Client: My target is a DUF4440 domain-containing protein from Chromadorea, possibly just one domain of it: MSGLEQEIKNRQVELAKPFNAGNAAGVAEFYDPDCTMISASGKLVKGREGVEEVYQEYLDGGVMNSKNTTEEVNGSSDWAFERGNYQMEIDRGTVGGGYLLVWKKVNGTWLIHNECFTAPSPASG

The starting design is this nanobody, numbered sequentially along the chain: QVQLVESGGGLVQAGGSLRLACIASGRDFSLYAMAWFRQAPGKEREFVAAILFNGGKTYYGESVKGRFTISRDNAKNTVYLQMNRLKPEDTAVYFCAAEILGFLRSLERGNAEFWGQGTQVTVSS

Co-folded model of the target and the binder:
């Protein structure tokens, strides 16, 4: 496992903590202020305020126990991409999909600059 | 893919009540945020109400707040709009709309992926 991969995985572990504690504002702190998220429906969400709103609505909708599993990390200088799979628990069980994140290192800290994830589907059972 | 069918429209006297239903067909409808819109002849489509997946949070347009209630029954793949104290100004075709993992502000702006054909509500004075 490369040092870059371990750094990104560590950020994912730290990001999961505010999400699983129901703290949408804490999740948004892991995003670059100029970030863009492409939602499951393909709509653009911009900035930390937009990200916080999305996560707060997911939490209000009963999403819990979110987990991201990193599959690939590579990058150069202050930029990295991460591809992986997400899972989350909802009332009816576990759903998940794929994601691609672009991380930007800002003042020594990796922040999410771009996020895209596929629409969720039921986990194989 | 989601297919939405509205029902429950009709003619009612001012001050009366109606309950609209929107039955969705598709895989896991519990993952969809749902909204009602309405459109009177010659007017732009107006946001009425939205509800998050699993029913955790609702949002209402100002003209209906306190009179209309959105709810959902995920076991029946159905979203409802209870309309009380109806006014002639509520006369419109009412449309159901859906967005996977949608957030309320996106739905309010009309960014839904799927739309029903609508059901007519006519309120006589």
């Amino acid at each position: 496992m490369s040092g870059l991969e371990q750094e990104i995985k560590n950020r994912q572990v730290e990001l999961a903590k505010p999400f699983n504690a129901g703290n949408a504002a804490g999740v948004a702190e892991f995003y670059d202020p100029d970030c863009t998220m492409i939602s499951a429906s393909g709509k653009l969400v911009k900035g930390r305020e937009g990200v916080e709103e999305v996560y707060q609505e997911y939490l209000d909708g009963g999403v819990m126990n979110s987990k991201n599993t990193t599959e690939e990390v590579n990058g150069s200088s202050d930029w990295a991409f991460e591809r992986g799979n997400y899972q989350m628990e909802i009332d009816r069980g576990t759903v998940g999909g794929g994601y691609l994140l672009v991380w930007k290192k800002v003042n020594g800290t990796w922040l999410i600059h771009n996020e895209c994830f596929t629409a969720p589907s039921p986990a194989s059972g | 893919q989601v297919q939405l069918v509205e029902s429950g429209g009709g003619l009612v006297q001012a001050g009366g009540s109606l309950r609209l239903a929107c039955i969705a067909s598709g895989r896991d409808f519990s993952l969809y945020a749902m909204a009602w819109f309405r459109q009177a002849p010659g007017k732009e489509r107006e946001f009425v109400a939205a509800i998050l997946f699993n029913g955790g949070k609702t949002y209402y347009g100002e003209s209906v707040k306190g009179r209309f209630t959105i709810s959902r029954d995920n076991a029946k793949n159905t979203v409802y709009l209870q309309m009380n104290r109806l006014k002639p100004e509520d006369t419109a075709v009412y449309f159901c709309a859906a967005e996977i993992l949608g957030f309320l502000r996106s739905l309010e702006r009309g960014n839904a992926e799927f739309w029903g054909q609508g059901t007519q509500v006519t309120v006589s004075s």

How does it sit?

Consultant: Every structure and binding effect here is a computed prediction, not a measurement. The binder's CDR3 puts Leu101 and Phe103 against largely hydrophobic parts of the target, while its Arg105 pairs with target Glu53. CDR2 lies along the target's Glu57 to Val63 stretch, and CDR1 reaches target Arg92 and Pro120.

Client: Binder Leu101 rests against target Ala40, Tyr58, Met88 and Pro120. If we make Leu101Gly, do we lose affinity?

Consultant: No, we are predicted to gain it, and this becomes the working design. The side-chain contacts go, the pose shifts, and Gly101's backbone hydrogen bonds to target Tyr58. The branched leucine may have kept the loop from settling this way.

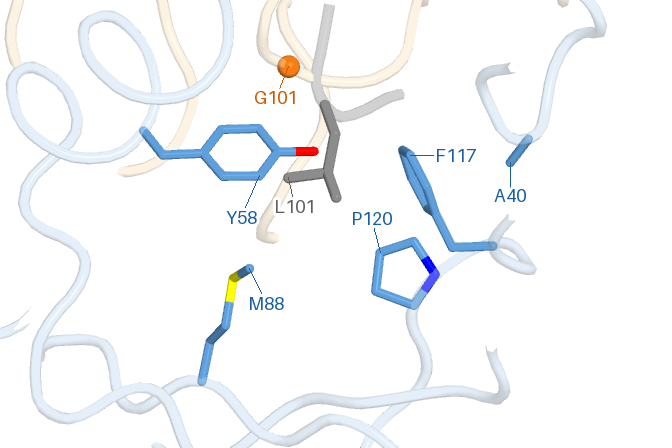
Leu101Gly near target Ala40, Tyr58, Met88 and Pro120, with the old side chain gray, the new residue orange and the target's residues blue. Each close-up shows one of several predicted models, with close polar atoms joined by dashes; the text counts only contacts that most of the models share.

Client: Ser30, in CDR1, only grazes target Ile90, Arg92 and Val95. Before I order Ser30Gln, does it hurt binding?

Consultant: Yes, predicted binding suffers, so we keep serine. Glutamine leans on target Ile90, but neighbouring binder Arg27 and Asp28 lose contact with target Ala119 and Pro122. The longer side chain may nudge CDR1 out of place.

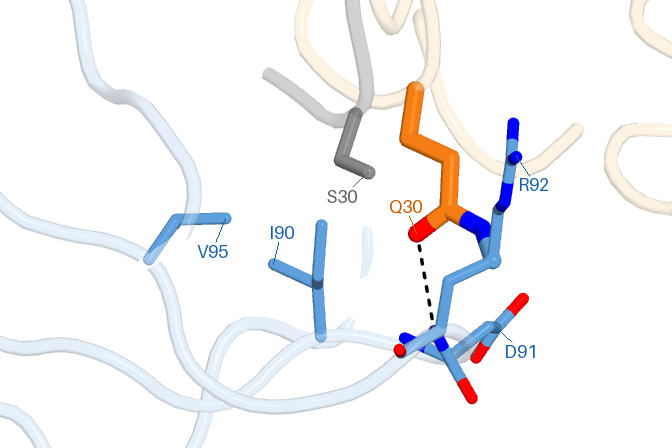
Ser30Gln beside target Ile90, Asp91, Arg92 and Val95.

Client: Binder Phe53 lies against target Glu57, Tyr58, Gly61 and Val63, Leu104's backbone bonds to that Glu57, and Ala112 brushes target Lys43. Should I worry about Phe53Val + Leu104Lys + Ala112Tyr?

Consultant: Yes, binding is predicted to worsen greatly, and we drop the set. No reliable arrangement of the complex emerges. Losing the aromatic ring could matter, but this trial cannot separate the mutations.

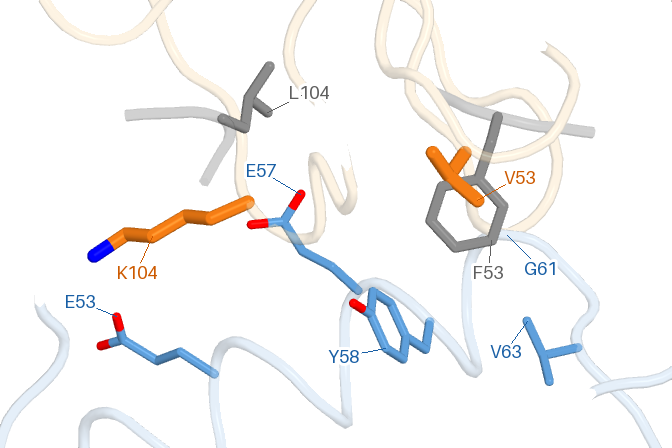
Phe53Val and Leu104Lys laid onto the earlier design's pose, near target Glu53, Glu57, Tyr58, Gly61 and Val63.

Client: Take binder Leu104 alone, with its backbone bond to target Glu57. Does Leu104Asn strengthen the hold?

Consultant: No, modelled binding gets much weaker, with no trustworthy pose, so leucine stays. Asparagine could make the same backbone bond, so the contacts don't explain this. Perhaps leucine supports the loop's shape, which polar side chains would do less well.

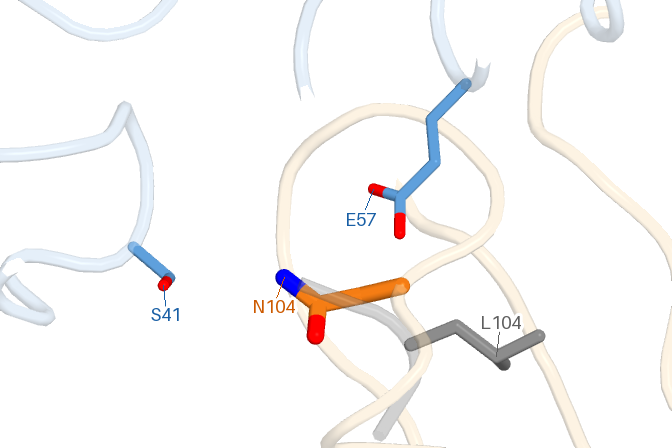
Leu104Asn with target Ser41 and Glu57.

Client: Binder Phe103 touches target Ser39, Lys43, Val45 and Val54, and its backbone bonds to target Glu57. Is complex formation favoured or disfavoured by Phe103Pro?

Consultant: Strongly disfavoured in the prediction, so we keep phenylalanine. The pose moves, and proline reaches only target Glu53 and Val54. It covers less surface and has no backbone NH to donate, which probably costs both the packing and the Glu57 bond.

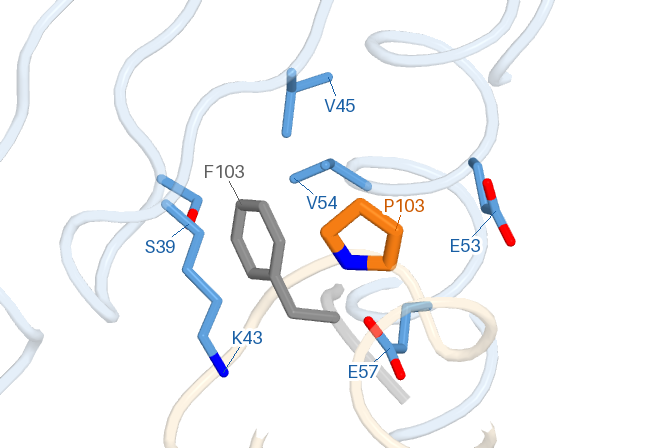
Phe103Pro among target Ser39, Lys43, Val45, Glu53, Val54 and Glu57.

Client: Binder Leu31 meets target Val95 and Pro120, Ile100 also meets that proline, and Asn111's backbone bonds to target Lys43. Would Leu31Asn + Ile100Pro + Asn111Asp cost us affinity?

Consultant: Yes, predicted affinity falls steeply, and the working design is unchanged. The binder finds no dependable placement. Making a hydrophobic contact polar or stiffening CDR3 could be responsible, but neither is isolated.

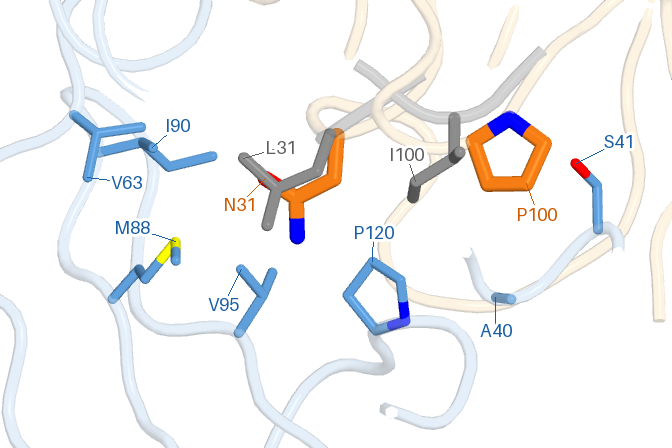
Leu31Asn and Ile100Pro laid onto the earlier design's pose, near target Ala40, Ser41, Ile90, Val95 and Pro120.

Client: Asn54, in CDR2, sits against target Gly61 and hydrogen bonds to its backbone. Before Asn54Arg goes on the order sheet, does it hurt binding?

Consultant: Yes, computed binding suffers badly and the pose becomes uncertain, so we pass. A short polar side chain suits such a close approach to the target's backbone, and arginine is probably too long.

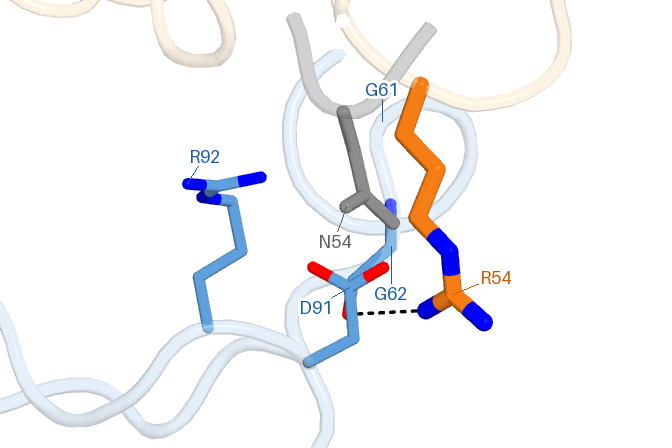
Asn54Arg near target Gly61, Gly62, Asp91 and Arg92.

Client: Binder Tyr32 makes only glancing contact with target Ala119 and Pro120. Should I be concerned about Tyr32Ile?

Consultant: Yes, binding is expected to be far worse, with no convincing complex, so tyrosine stays. Such light contact doesn't account for that. The ring may help organise the binder's own loops.

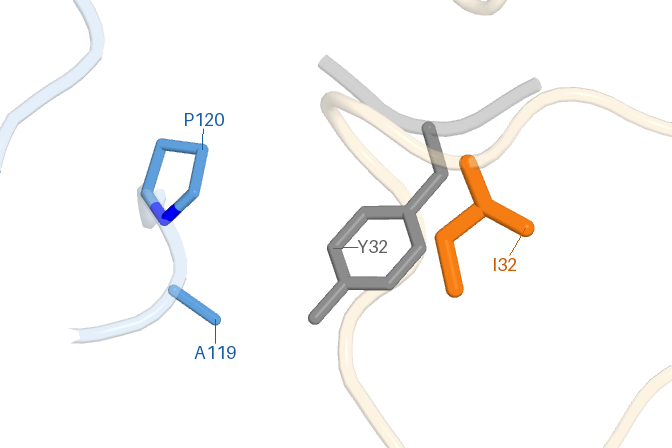
Tyr32Ile beside target Ala119 and Pro120.

Client: Glu113, in CDR3, rests on target Ser41. Does Glu113Gln tighten the binder's grip?

Consultant: No, predicted binding weakens sharply, and we keep glutamate. There is no credible pose to inspect. Glutamine is nearly the same shape, so the charge may matter, though the Ser41 contact doesn't show why.

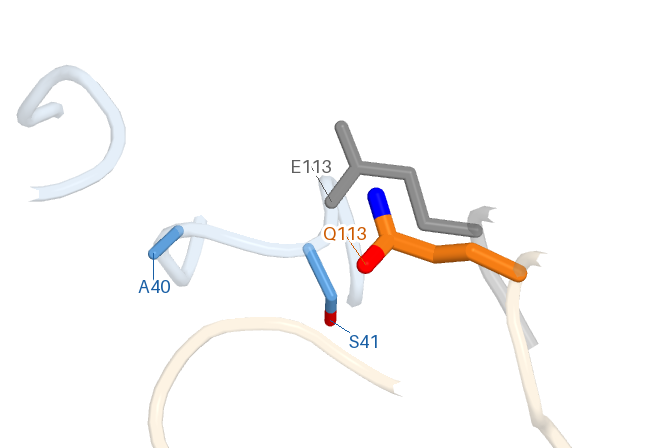
Glu113Gln beside target Ala40 and Ser41.

Client: Back to binder Asn111 and its backbone bond to target Lys43. Does Asn111Asp alone favour or disfavour the complex?

Consultant: It favours it in the model, and joins the working design. Aspartate lies against Lys43 and forms a salt bridge, so charge pairing is the likely gain. That suggests the earlier triple mutant suffered from its changes at positions 31 or 100.

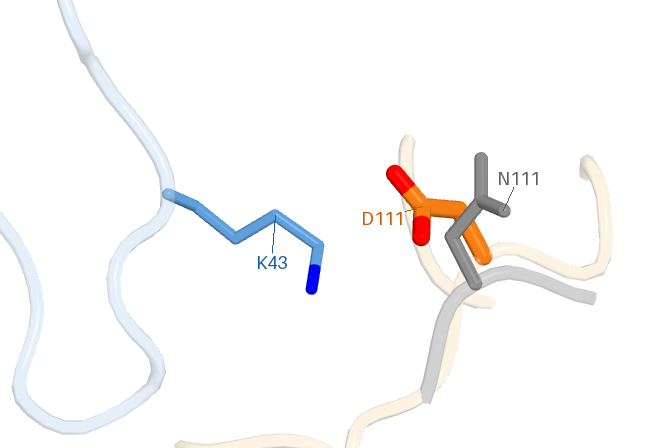
Asn111Asp with target Lys43.

Client: Binder Gly101 now just skims target Glu57 and Tyr58. If we make Gly101Met, do we lose affinity?

Consultant: No, predicted affinity rises, and we carry methionine forward. It reaches target Ala40, Tyr58, Met88 and Pro120, as leucine did, while also making the backbone bond to Tyr58. Being unbranched and flexible, it can probably fill this hydrophobic site without holding the backbone away.

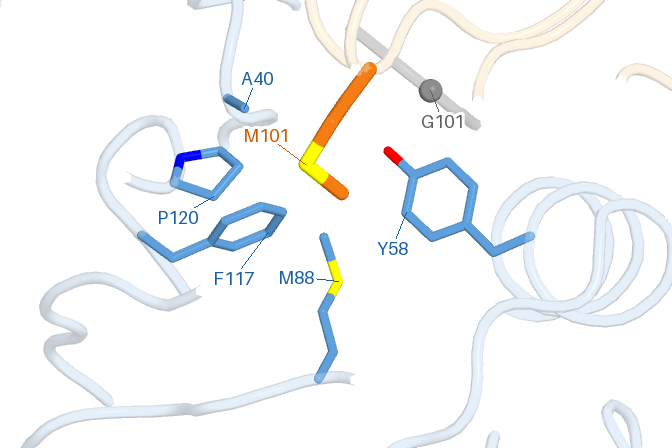
Gly101Met among target Ala40, Tyr58, Met88, Phe117 and Pro120.

Client: Binder Ile100 now touches target Ser41 and Ala119. Before I order Ile100Glu, will it harm binding?

Consultant: Yes, modelled binding suffers heavily, so the working design stands. Glutamate keeps only the Ala119 contact, and binder Asp28 leaves target Pro122. In this pose the carboxylate has no hydrogen-bonding partner on the target, which probably makes it costly to bring into the interface.

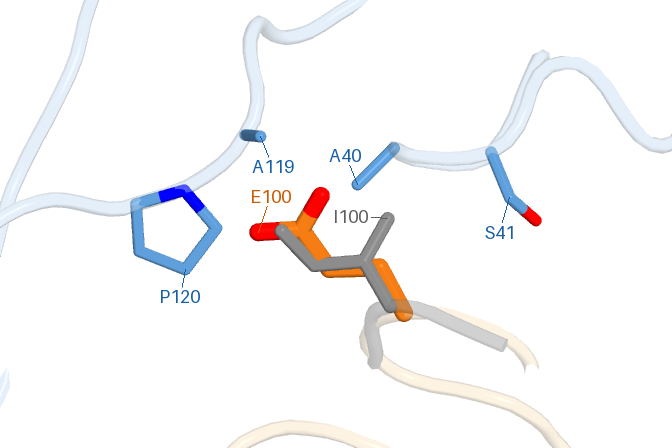
Ile100Glu near target Ala40, Ser41, Ala119 and Pro120.

Client: Binder Phe53 currently contacts target Tyr58 and Val63. Is Phe53Trp anything to worry about?

Consultant: Yes, binding is predicted to be much worse, so we retain phenylalanine. Tryptophan touches target Glu57, Tyr58 and Gly61 and bonds to Gly61's backbone, but loses Val63. Binder Leu52 and Asn54 also change partners, so the larger ring may be displacing CDR2.

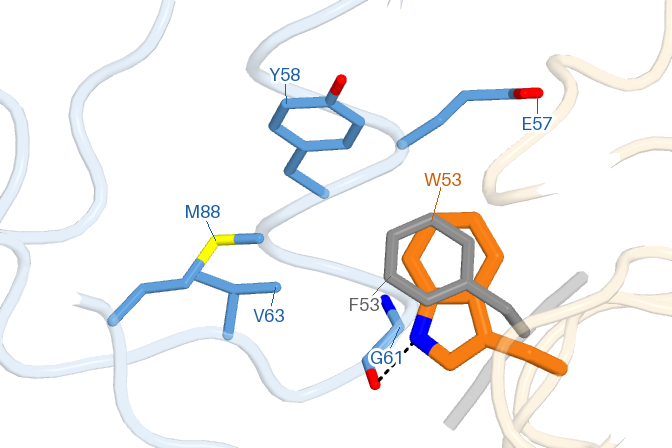
Phe53Trp among target Glu57, Tyr58, Gly61, Val63 and Met88.

Client: Gly56, in CDR2, scarcely reaches target Gly61. Does Gly56Arg strengthen the hold?

Consultant: No, computed binding gets far weaker, and we don't adopt it. Arginine forms a salt bridge with target Asp91, but binder Leu52 loses target Glu57, Phe53 loses target Tyr58, and Phe103 loses target Lys43. With these neighbours, the bridge seems to come at the expense of packing.

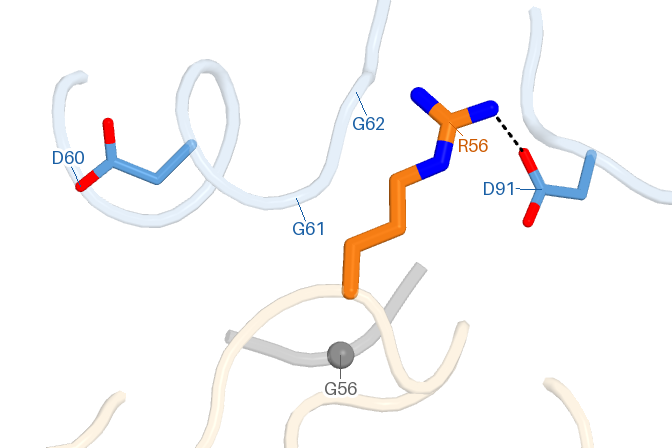
Gly56Arg near target Asp60, Gly61, Gly62 and Asp91.

Client: Binder Asn54 bonds to the backbone of target Gly61 and to Asp91, Gly56 lies near that Gly61, and Ile100 touches target Ser41 and Ala119. Is the complex favoured or disfavoured by Asn54Ser + Gly56Arg + Ile100Glu?

Consultant: Favoured, by prediction, and all three enter the working design. Ser54 keeps the Gly61 bond but releases Asp91, which pairs with Arg56 as that side chain lies over target Gly61 and Gly62. Glu100 now hydrogen bonds to target Ser39 and Ser41 and to the backbone of Ala40 and Ser41.

Gly56Arg and Ile100Glu each fare badly alone, so context matters. The smaller serine may make room for arginine, and glutamate now has partners, but serine is never tried alone and no single mutation can take the credit.

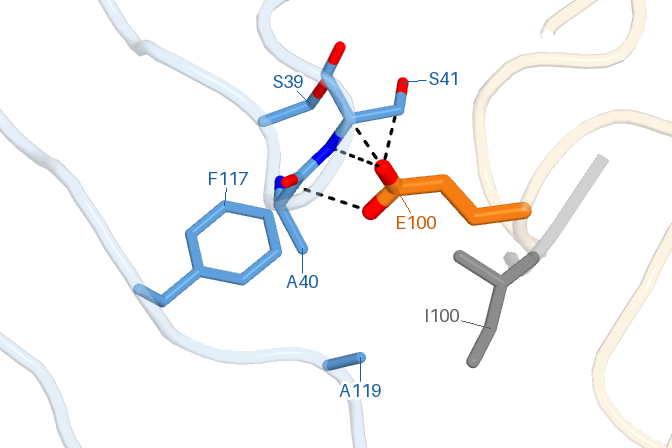
Ile100Glu with target Ser39, Ala40, Ser41, Phe117 and Ala119.

Client: Binder Asp28 forms a salt bridge with target Arg92. If we make Asp28Glu, do we lose affinity?

Consultant: No, predicted affinity is about the same, and we stay with aspartate. Glutamate keeps the bridge and adds some packing against Arg92, while binder Ser30 loses its hydrogen bond to that arginine. The changes plausibly cancel.

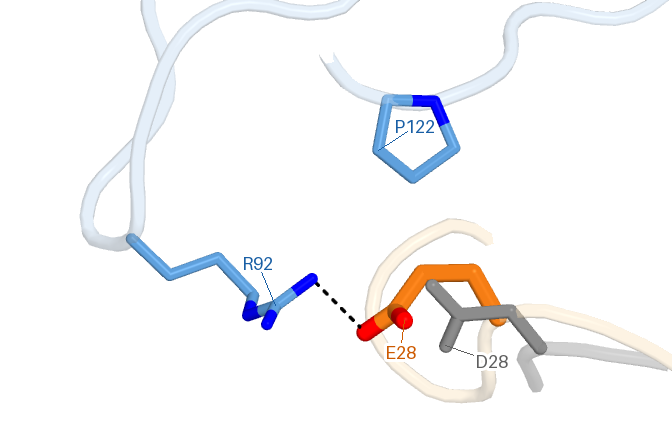
Asp28Glu with target Arg92 and Pro122.

Client: Which design comes out best overall?

Consultant: The one carrying Asn54Ser + Gly56Arg + Ile100Glu + Leu101Met + Asn111Asp: QVQLVESGGGLVQAGGSLRLACIASGRDFSLYAMAWFRQAPGKEREFVAAILFSGRKTYYGESVKGRFTISRDNAKNTVYLQMNRLKPEDTAVYFCAAEEMGFLRSLERGDAEFWGQGTQVTVSS

It is predicted to bind far better than the starting design, with a confidently modelled interface.

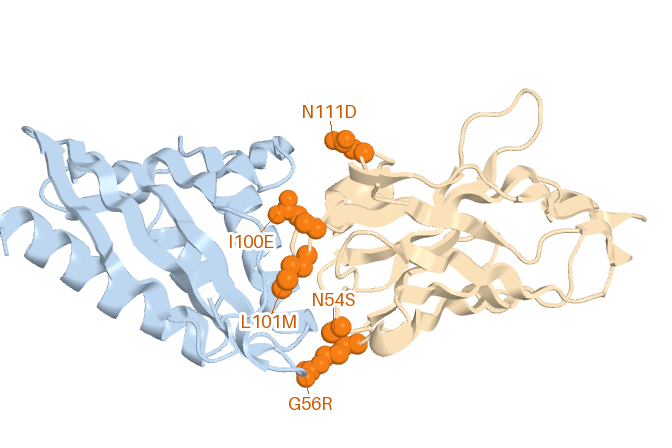
The whole final complex, with the target pale blue, the binder pale orange and the side chains that differ from the start as orange spheres.

Client: So what does this target want from a binder?

Consultant: The predictions favour a hydrophobic CDR3 centre: flexible Met101 against target Tyr58, Met88 and Pro120, and aromatic Phe103 against target Val45, Val54 and Phe117. The binder's backbone from 102 to 104 should be free to bond to target Glu57.

Around that centre they favour matched charges, with binder Asp111 at target Lys43 and either acid at binder position 28 for target Arg92. Binder Lys57 and Arg105 pair with target Asp60 and Glu53, though neither is varied here. Near target Gly61, they favour Phe53 and a short polar residue at binder position 54. Binder Arg56, facing target Asp91, and Glu100, facing the target's Ser39 to Ser41 stretch, are supported only as a set with Ser54.

They argue against proline at binder position 103, extra bulk at 30, 53 or 54, and replacing Tyr32, Leu104 or Glu113 just because their contacts look modest. A new salt bridge or hydrogen bond is no assurance of better predicted binding if the surrounding packing is lost.